# Tuning a minibinder against a treble-clef zinc-finger domain

The target is the C-terminal treble-clef zinc-finger domain of an elongation factor G-binding protein from Pseudonocardiaceae.

Target sequence: MAVRRIIPAVQPLDENRIRKSFVNCSKGEAQRLALPAGLAGLDWSEVDFLGWRDPRAAQNAYLVAPYGDEVVGVALRAAAKHRSSVKSSLCAFCGTIHAATDVSLFAARRIGAAGKQGNTVGTYACADLACGLYLRGKRRPAVHNPVDRAPLAERVERMLANVARFLDEVTTNNVG

Starting binder, 64 residues: DNKYSIFLVLKKKGKLPEVKEFKNEKELLEYLKKSDDPKMVKEALKQYKKYKKEPGDTKLEFQQ

Co-folded model of the target and the binder:
Amino acid sequence: MAVRRIIPAVQPLDENRIRKSFVNCSKGEAQRLALPAGLAGLDWSEVDFLGWRDPRAAQNAYLVAPYGDEVVGVALRAAAKHRSSVKSSLCAFCGTIHAATDVSLFAARRIGAAGKQGNTVGTYACADLACGLYLRGKRRPAVHNPVDRAPLAERVERMLANVARFLDEVTTNNVG
Amino acid sequence: DNKYSIFLVLKKKGKLPEVKEFKNEKELLEYLKKSDDPKMVKEALKQYKKYKKEPGDTKLEFQQ
Repeated sequence: MAVRRIIPAVQPLDENRIRKSFVNCSKGEAQRLALPAGLAGLDWSEVDFLGWRDPRAAQNAYLVAPYGDEVVGVALRAAAKHRSSVKSSLCAFCGTIHAATDVSLFAARRIGAAGKQGNTVGTYACADLACGLYLRGKRRPAVHNPVDRAPLAERVERMLANVARFLDEVTTNNVG
Repeated sequence: DNKYSIFLVLKKKGKLPEVKEFKNEKELLEYLKKSDDPKMVKEALKQYKKYKKEPGDTKLEFQQ
């Protein structure tokens, strides 16, 4: 038995904290990346993690999330959406079922020697990286989703655990 | 200069996929020539020929 703690939303992050959080790109890349729109107006009490695409170059995306006692950011490459024979797809972070065009493949370079060799780890996730909005009912997917009766805190914890599992792969210097 | 990439997605049961990105066909073919996995090479080439004519990035998926 353990009383499950409600995990608080990400503490407010300013530009400097966001740019310094990135672990899989150079300092120059972190200084030049586009910040998410509306950062100054965010309701941080409802932010589980930050995910966004570069508005000038949608193939570039970013994720900044709780990871252990830290906040860790990763730069992502997003594949452009294609028409697909699959009618729906599942987000690996929040579990939302989407129309296939609303899930994207994202790839992150691994840190260290593996990343210098071009090794990346991928995941399929909400194309807009707005996973928390779907999970909280603030944004509706285009296709039907079954009702998840688990408490919101448990669903958020599960999503953040899935994000953390992705970050484990990026930050682990694995050998094949 | 090609603005679109080719992504090779190597799916592994119970694990996150490994992804290789190529800027163009030449890079993909050079990678495939070095591979020691003929089933992956055959399937990747089959999908590439099928999907390269579609606009946008090309995504090649293989279950290991």

The site spans target strands carrying R77, L105 and N119 to Y124, a loop running on from A79, and a helix carrying F166 and E169. The binder's second strand pairs with the target backbone at T120, its first and third strands lie over L105, and its loop residue L16 reaches the helix.

All structures and outcomes here are inferred from computer predictions, with nothing measured. In each round, a script mutates the running best.

## The binder's strands and their edges

With E18S and E61N, the binder is predicted to grip the target worse. Binder position 18 only grazes the target either way. On the third strand, E61 hydrogen-bonds to target Y124, which the shorter N61 hardly reaches. That lost bond is a plausible cause, though the two mutations are not separated.

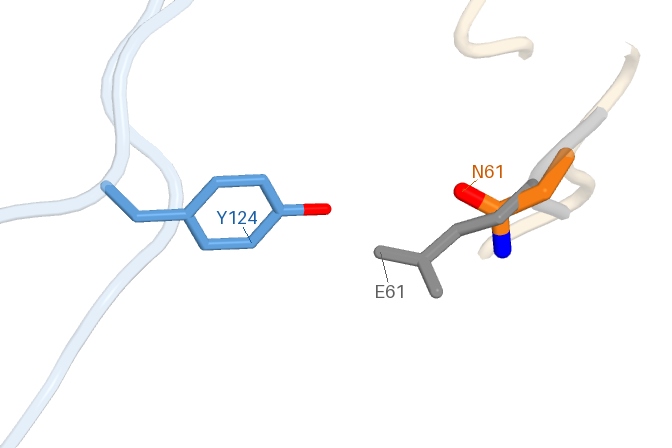
E61N beside target Y124, with the old side chain in gray, the new one in orange and target residues in blue. Only one of the repeated predictions is pictured each time, with dashes for its possible hydrogen bonds; the text follows the consensus of the predictions, so the two can differ.

In the modelled complex, the N2D and T58I variant binds less favorably than the running best. Binder position 2 stays clear of the target, and I58 on the third strand adds only a brush with target R83. The contacts don't explain the drop.

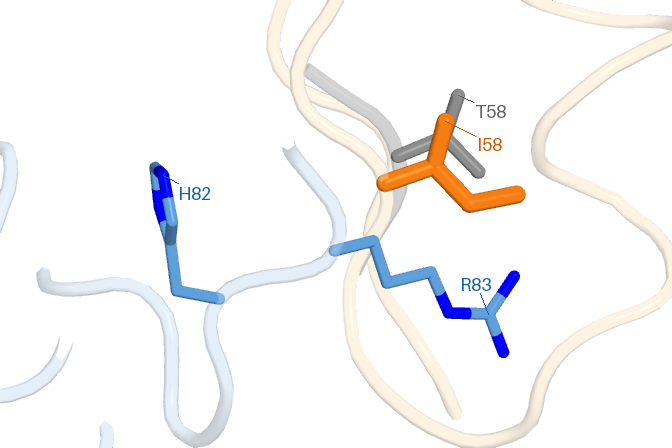
T58I near target H82 and R83.

## The loop against the target helix

By the predictions, N2G with L16F appears to boost binding, and both carry forward. G2 makes no lasting contact. L16 rests on target V121, F166 and E169, and the phenylalanine keeps these while reaching T123 and R165. Its broad ring seems to fill more of the pocket between strand and helix.

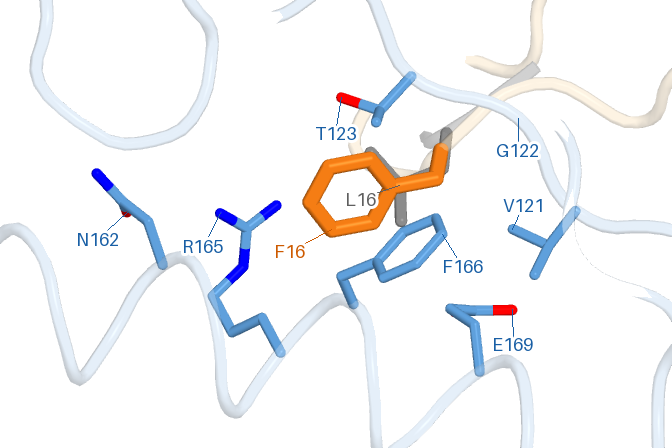
L16F among target V121, T123, R165, F166 and E169.

Should F16D be made, predicted recognition of the target will deteriorate sharply. The variant has no reliable placement on the target. Aspartate removes the ring and would put a negative charge near target F166 and the acidic E169, likely a poor match for both.

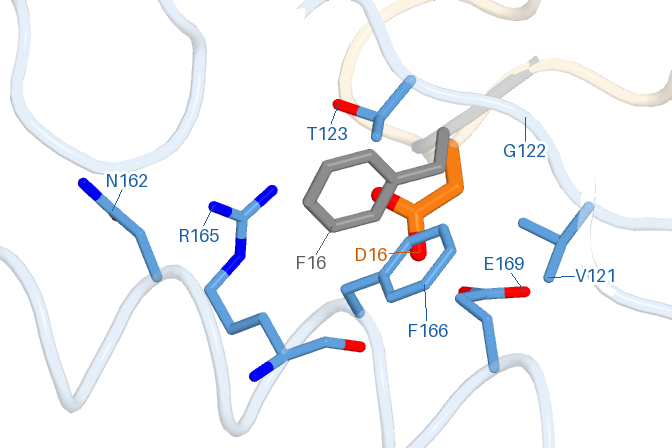
F16D laid onto the earlier design's pose, near target V121, R165, F166 and E169.

## The second strand and its neighboring loop

The E18M and E21Q variant is expected to bind about as strongly as the running best, which stays in place. Binder position 18 remains marginal. Neutral Q21 gives up the salt bridge from E21 to target R77, and binder S5 loses its hydrogen bond to the same arginine. These bonds seem dispensable here, unless M18 somehow compensates.

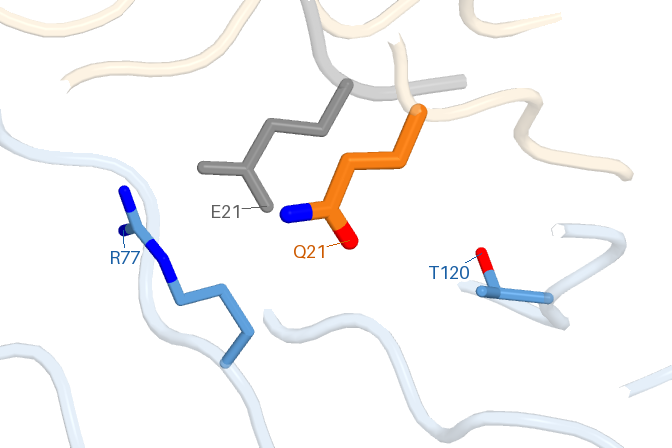
E21Q beside target R77 and T120.

For the F16L variant, the computed interface binds far worse. Leucine falls back to target V121, F166 and E169, letting go of T123 and R165. New contacts from binder K3 to target R77 and binder K11 to target Y124 don't make up for it. Because G2 stays, this reversal credits the earlier gain to the phenylalanine.

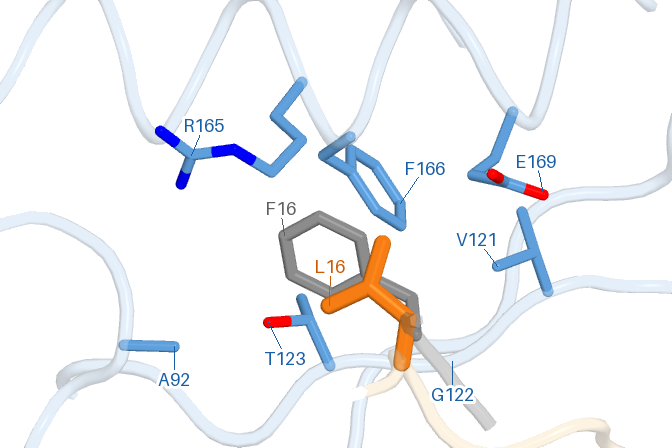
F16L among target V121, T123, R165, F166 and E169.

## The first strand

With F7W and Y51K, the binder is predicted to grip the target better, and both join the running best. F7 lies against target R77, A79 and L105, and the larger tryptophan also covers A78. Elsewhere, the backbone of binder F16 gains a hydrogen bond to target E169, while binder S5 and K59 lose touch with target R77 and H82, respectively.

Position 51, in the binder's second helix, sits away from the target. The wider ring is therefore the likelier contributor, although it is not tested alone.

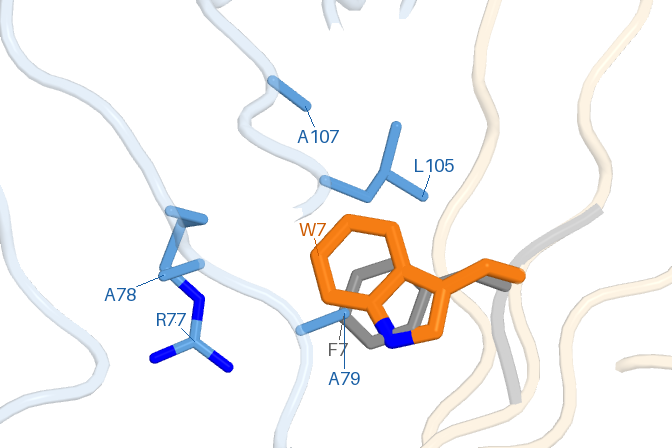
F7W against target R77, A78, A79 and L105.

## The binder's loops and the F166 pocket

In the modelled complex, the P17S and E54K variant binds less favorably than the running best. S17 keeps the backbone hydrogen bond to target G122 but loses proline's snug fit against it. K54 drops the hydrogen bonds that E54 makes to target H82 and S84.

Binder F16 also loses its bond to target E169 and its contact with F93, which it touches in the running best. Proline's rigidity may help position the ring, but either mutation could be responsible.

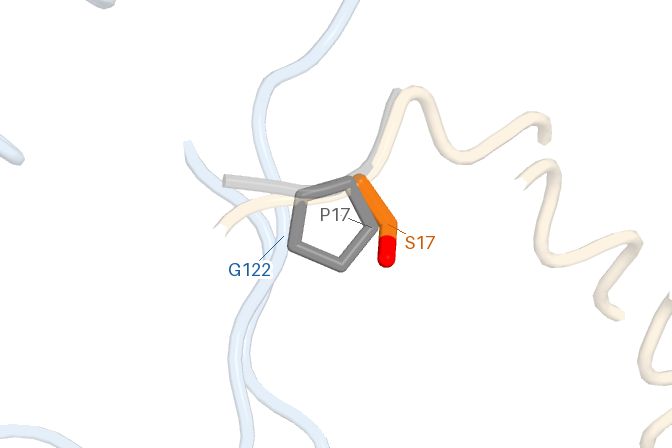
P17S beside target G122.

By the predictions, F16S appears to compromise binding. Serine keeps the backbone bond to target E169 and adds one from its hydroxyl, but it gives up all the packing against F93, V121, T123, R165, F166 and E169. A hydrogen bond seems poor payment for that much buried surface.

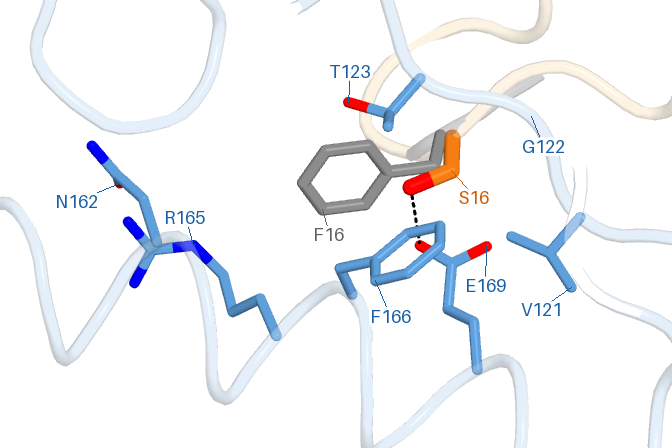
F16S near target V121, T123, R165, F166 and E169.

Should F16H be made, predicted recognition will deteriorate. Histidine still lies against target V121, F166 and E169, and it hydrogen-bonds to T123 and the G122 backbone. However, it no longer packs against F93, T123 or R165. A smaller, more polar ring apparently suits this pocket less well.

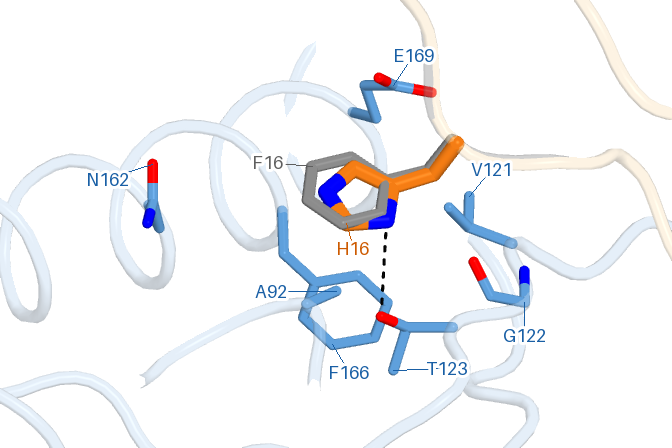
H16 from the F16H mutation among target V121, G122, T123, F166 and E169.

The F16V and E21Q variant is expected to bind less strongly. Valine touches only the helix, at target R165, F166 and E169, leaving F93, V121 and T123 behind. Q21 again loses the salt bridge to target R77. Since E21Q was part of a neutral pair earlier, suspicion falls mainly on the valine.

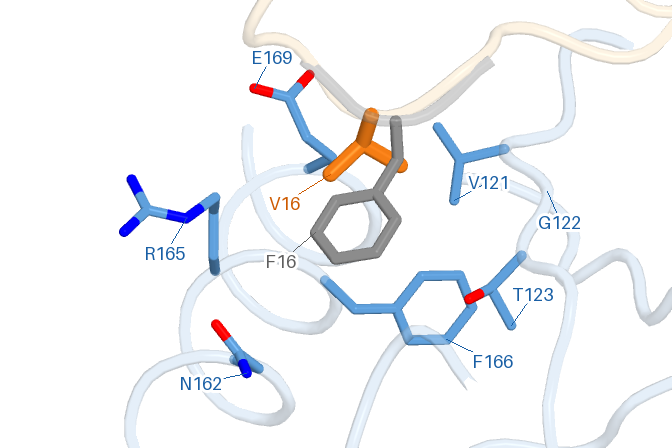
F16V near target V121, T123, R165, F166 and E169.

For the W7L and F16Y variant, the computed interface binds worse. L7 keeps only target A79, letting go of R77, A78 and L105. Y16 retains most of phenylalanine's contacts and hydrogen-bonds to the target N162 backbone, but loses V121. A new salt bridge from binder D57 to target R77 doesn't rescue the pair, and the cost can't be divided between the two mutations.

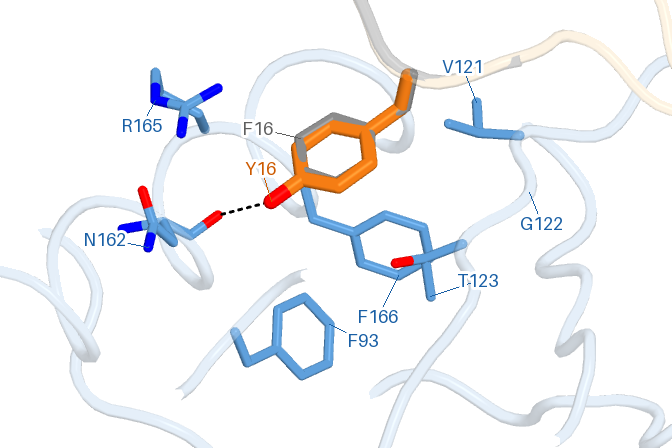
F16Y among target F93, V121, T123, N162, R165 and F166.

With F16Y and E61P, the binder is predicted to grip the target far worse, and no dependable pose emerges. Proline cannot make E61's hydrogen bond to target Y124, and it lacks the backbone NH that strands use for pairing. Y16 does find a pose in the previous round, so a disrupted third strand is a reasonable guess.

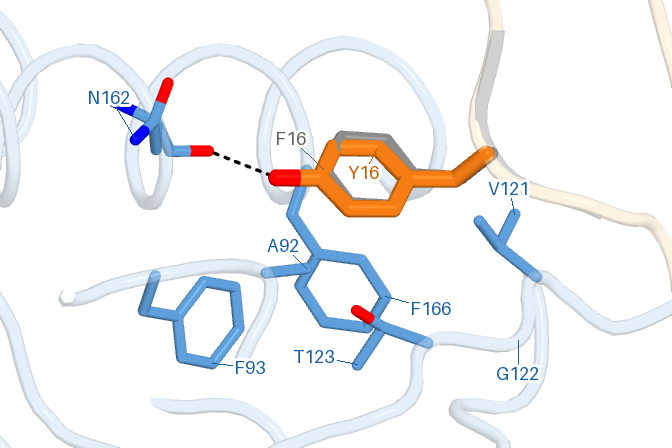
F16Y near target F93, V121, T123, N162 and F166.

## The third strand and the target's A79 loop

In the modelled complex, the K59I variant binds more favorably than the running best and replaces it. Lysine rests only on target L105, whereas isoleucine also packs against A79 and K81. A branched, nonpolar side chain favors strands and probably suits this greasy patch. It also removes a positive charge near target K81.

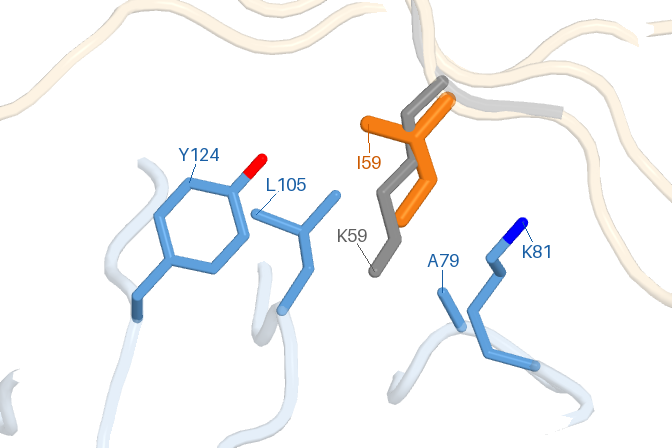
K59I against target A79, K81 and L105.

By the predictions, P55D appears to be neutral, and it is not kept. This binder loop residue skims target H82 as proline and K81 as aspartate. The new charge forms no salt bridge, which fits a position on the fringe of the interface.

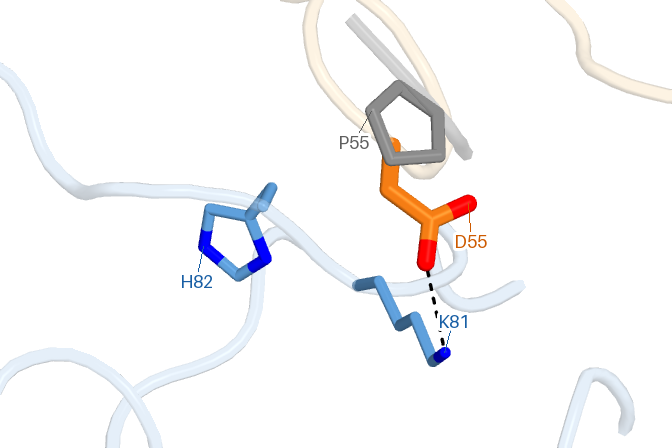
P55D near target K81 and H82.

Should I59Y be made, predicted recognition will deteriorate sharply. Tyrosine keeps target A79 and L105, trades K81 for H82, and hydrogen-bonds to the A80 backbone. Binder V19 picks up target L105, while binder W7 loses A78. The bulky ring may unsettle its neighbors, though these shifts hardly explain so large a fall.

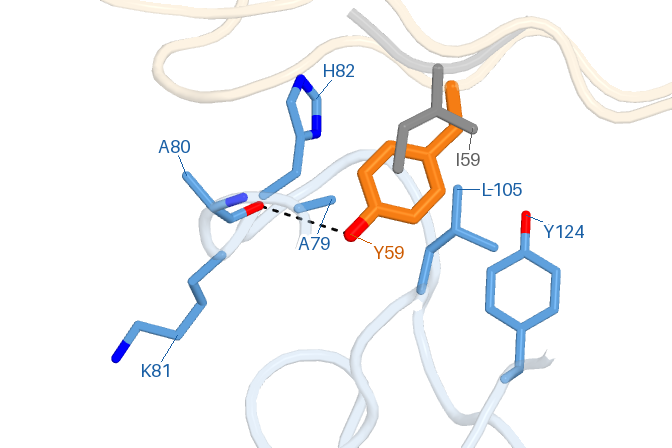
I59Y among target A79, A80, K81, H82 and L105.

## The strand pairing and the helix pocket

The F16A and V19Q variant is expected to bind far less strongly, and it has no trustworthy pose. Alanine strips the ring from the pocket. V19 lies against target A107 and G122 while its backbone bonds to T120, so glutamine would put a long polar group in a close, nonpolar spot. Either change could contribute.

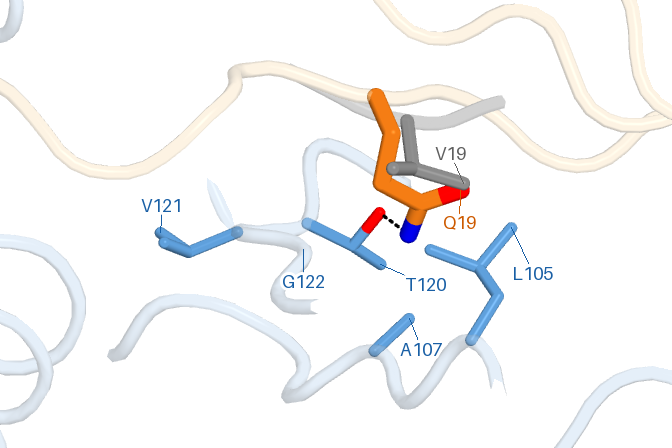
V19Q near target L105, A107, T120 and G122.

For the F16M and P55N variant, the computed interface binds worse. Methionine reaches target V121, F166 and E169 but misses F93, T123 and R165, and the backbone bond to E169 goes. Binder W7 also loses target A78. N55 merely brushes target K81, as the harmless aspartate did, so the missing ring is the likelier cause.

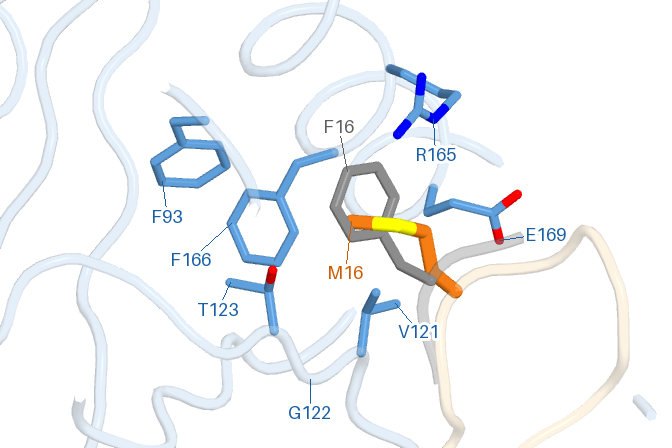
F16M among target F93, V121, T123, R165, F166 and E169.

## The assembled interface

The best design overall is the one from the K59I round, carrying N2G, F7W, L16F, Y51K and K59I. It is predicted to bind far better than the start, with a confidently modelled interface.

Final binder: DGKYSIWLVLKKKGKFPEVKEFKNEKELLEYLKKSDDPKMVKEALKQYKKKKKEPGDTILEFQQ

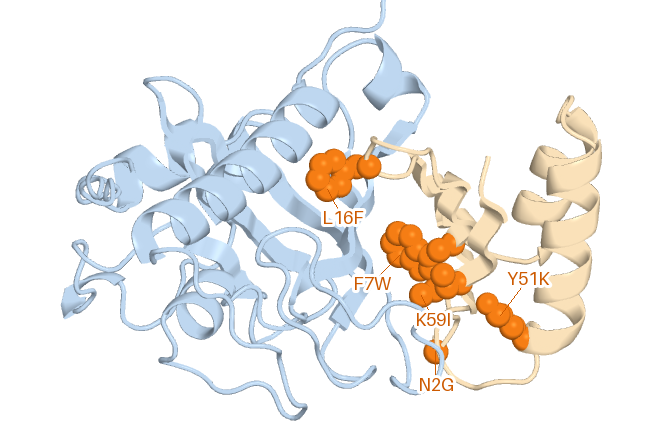
The whole final complex, with the target in pale blue, the binder in pale orange and side chains that differ from the start as orange spheres.

## What this target wants

The predictions favor phenylalanine at binder position 16, spanning target F93, V121, T123, R165, F166 and E169. Every variant that replaces it fares worse, even those with added hydrogen bonds. Around target A79 and L105, they favor compact, nonpolar isoleucine at binder position 59 and, less certainly, a broad tryptophan at position 7.

They also support keeping binder P17 and V19, which pair with the target backbone at G122 and T120, and E61, which reaches target Y124, although each is changed only alongside another mutation. Binder positions 21 and 55 look more forgiving.

The changes the predictions disfavor are a charged, small or aliphatic residue at position 16, tyrosine at 59 and, on evidence from paired mutations, glutamine at 19 or proline at 61.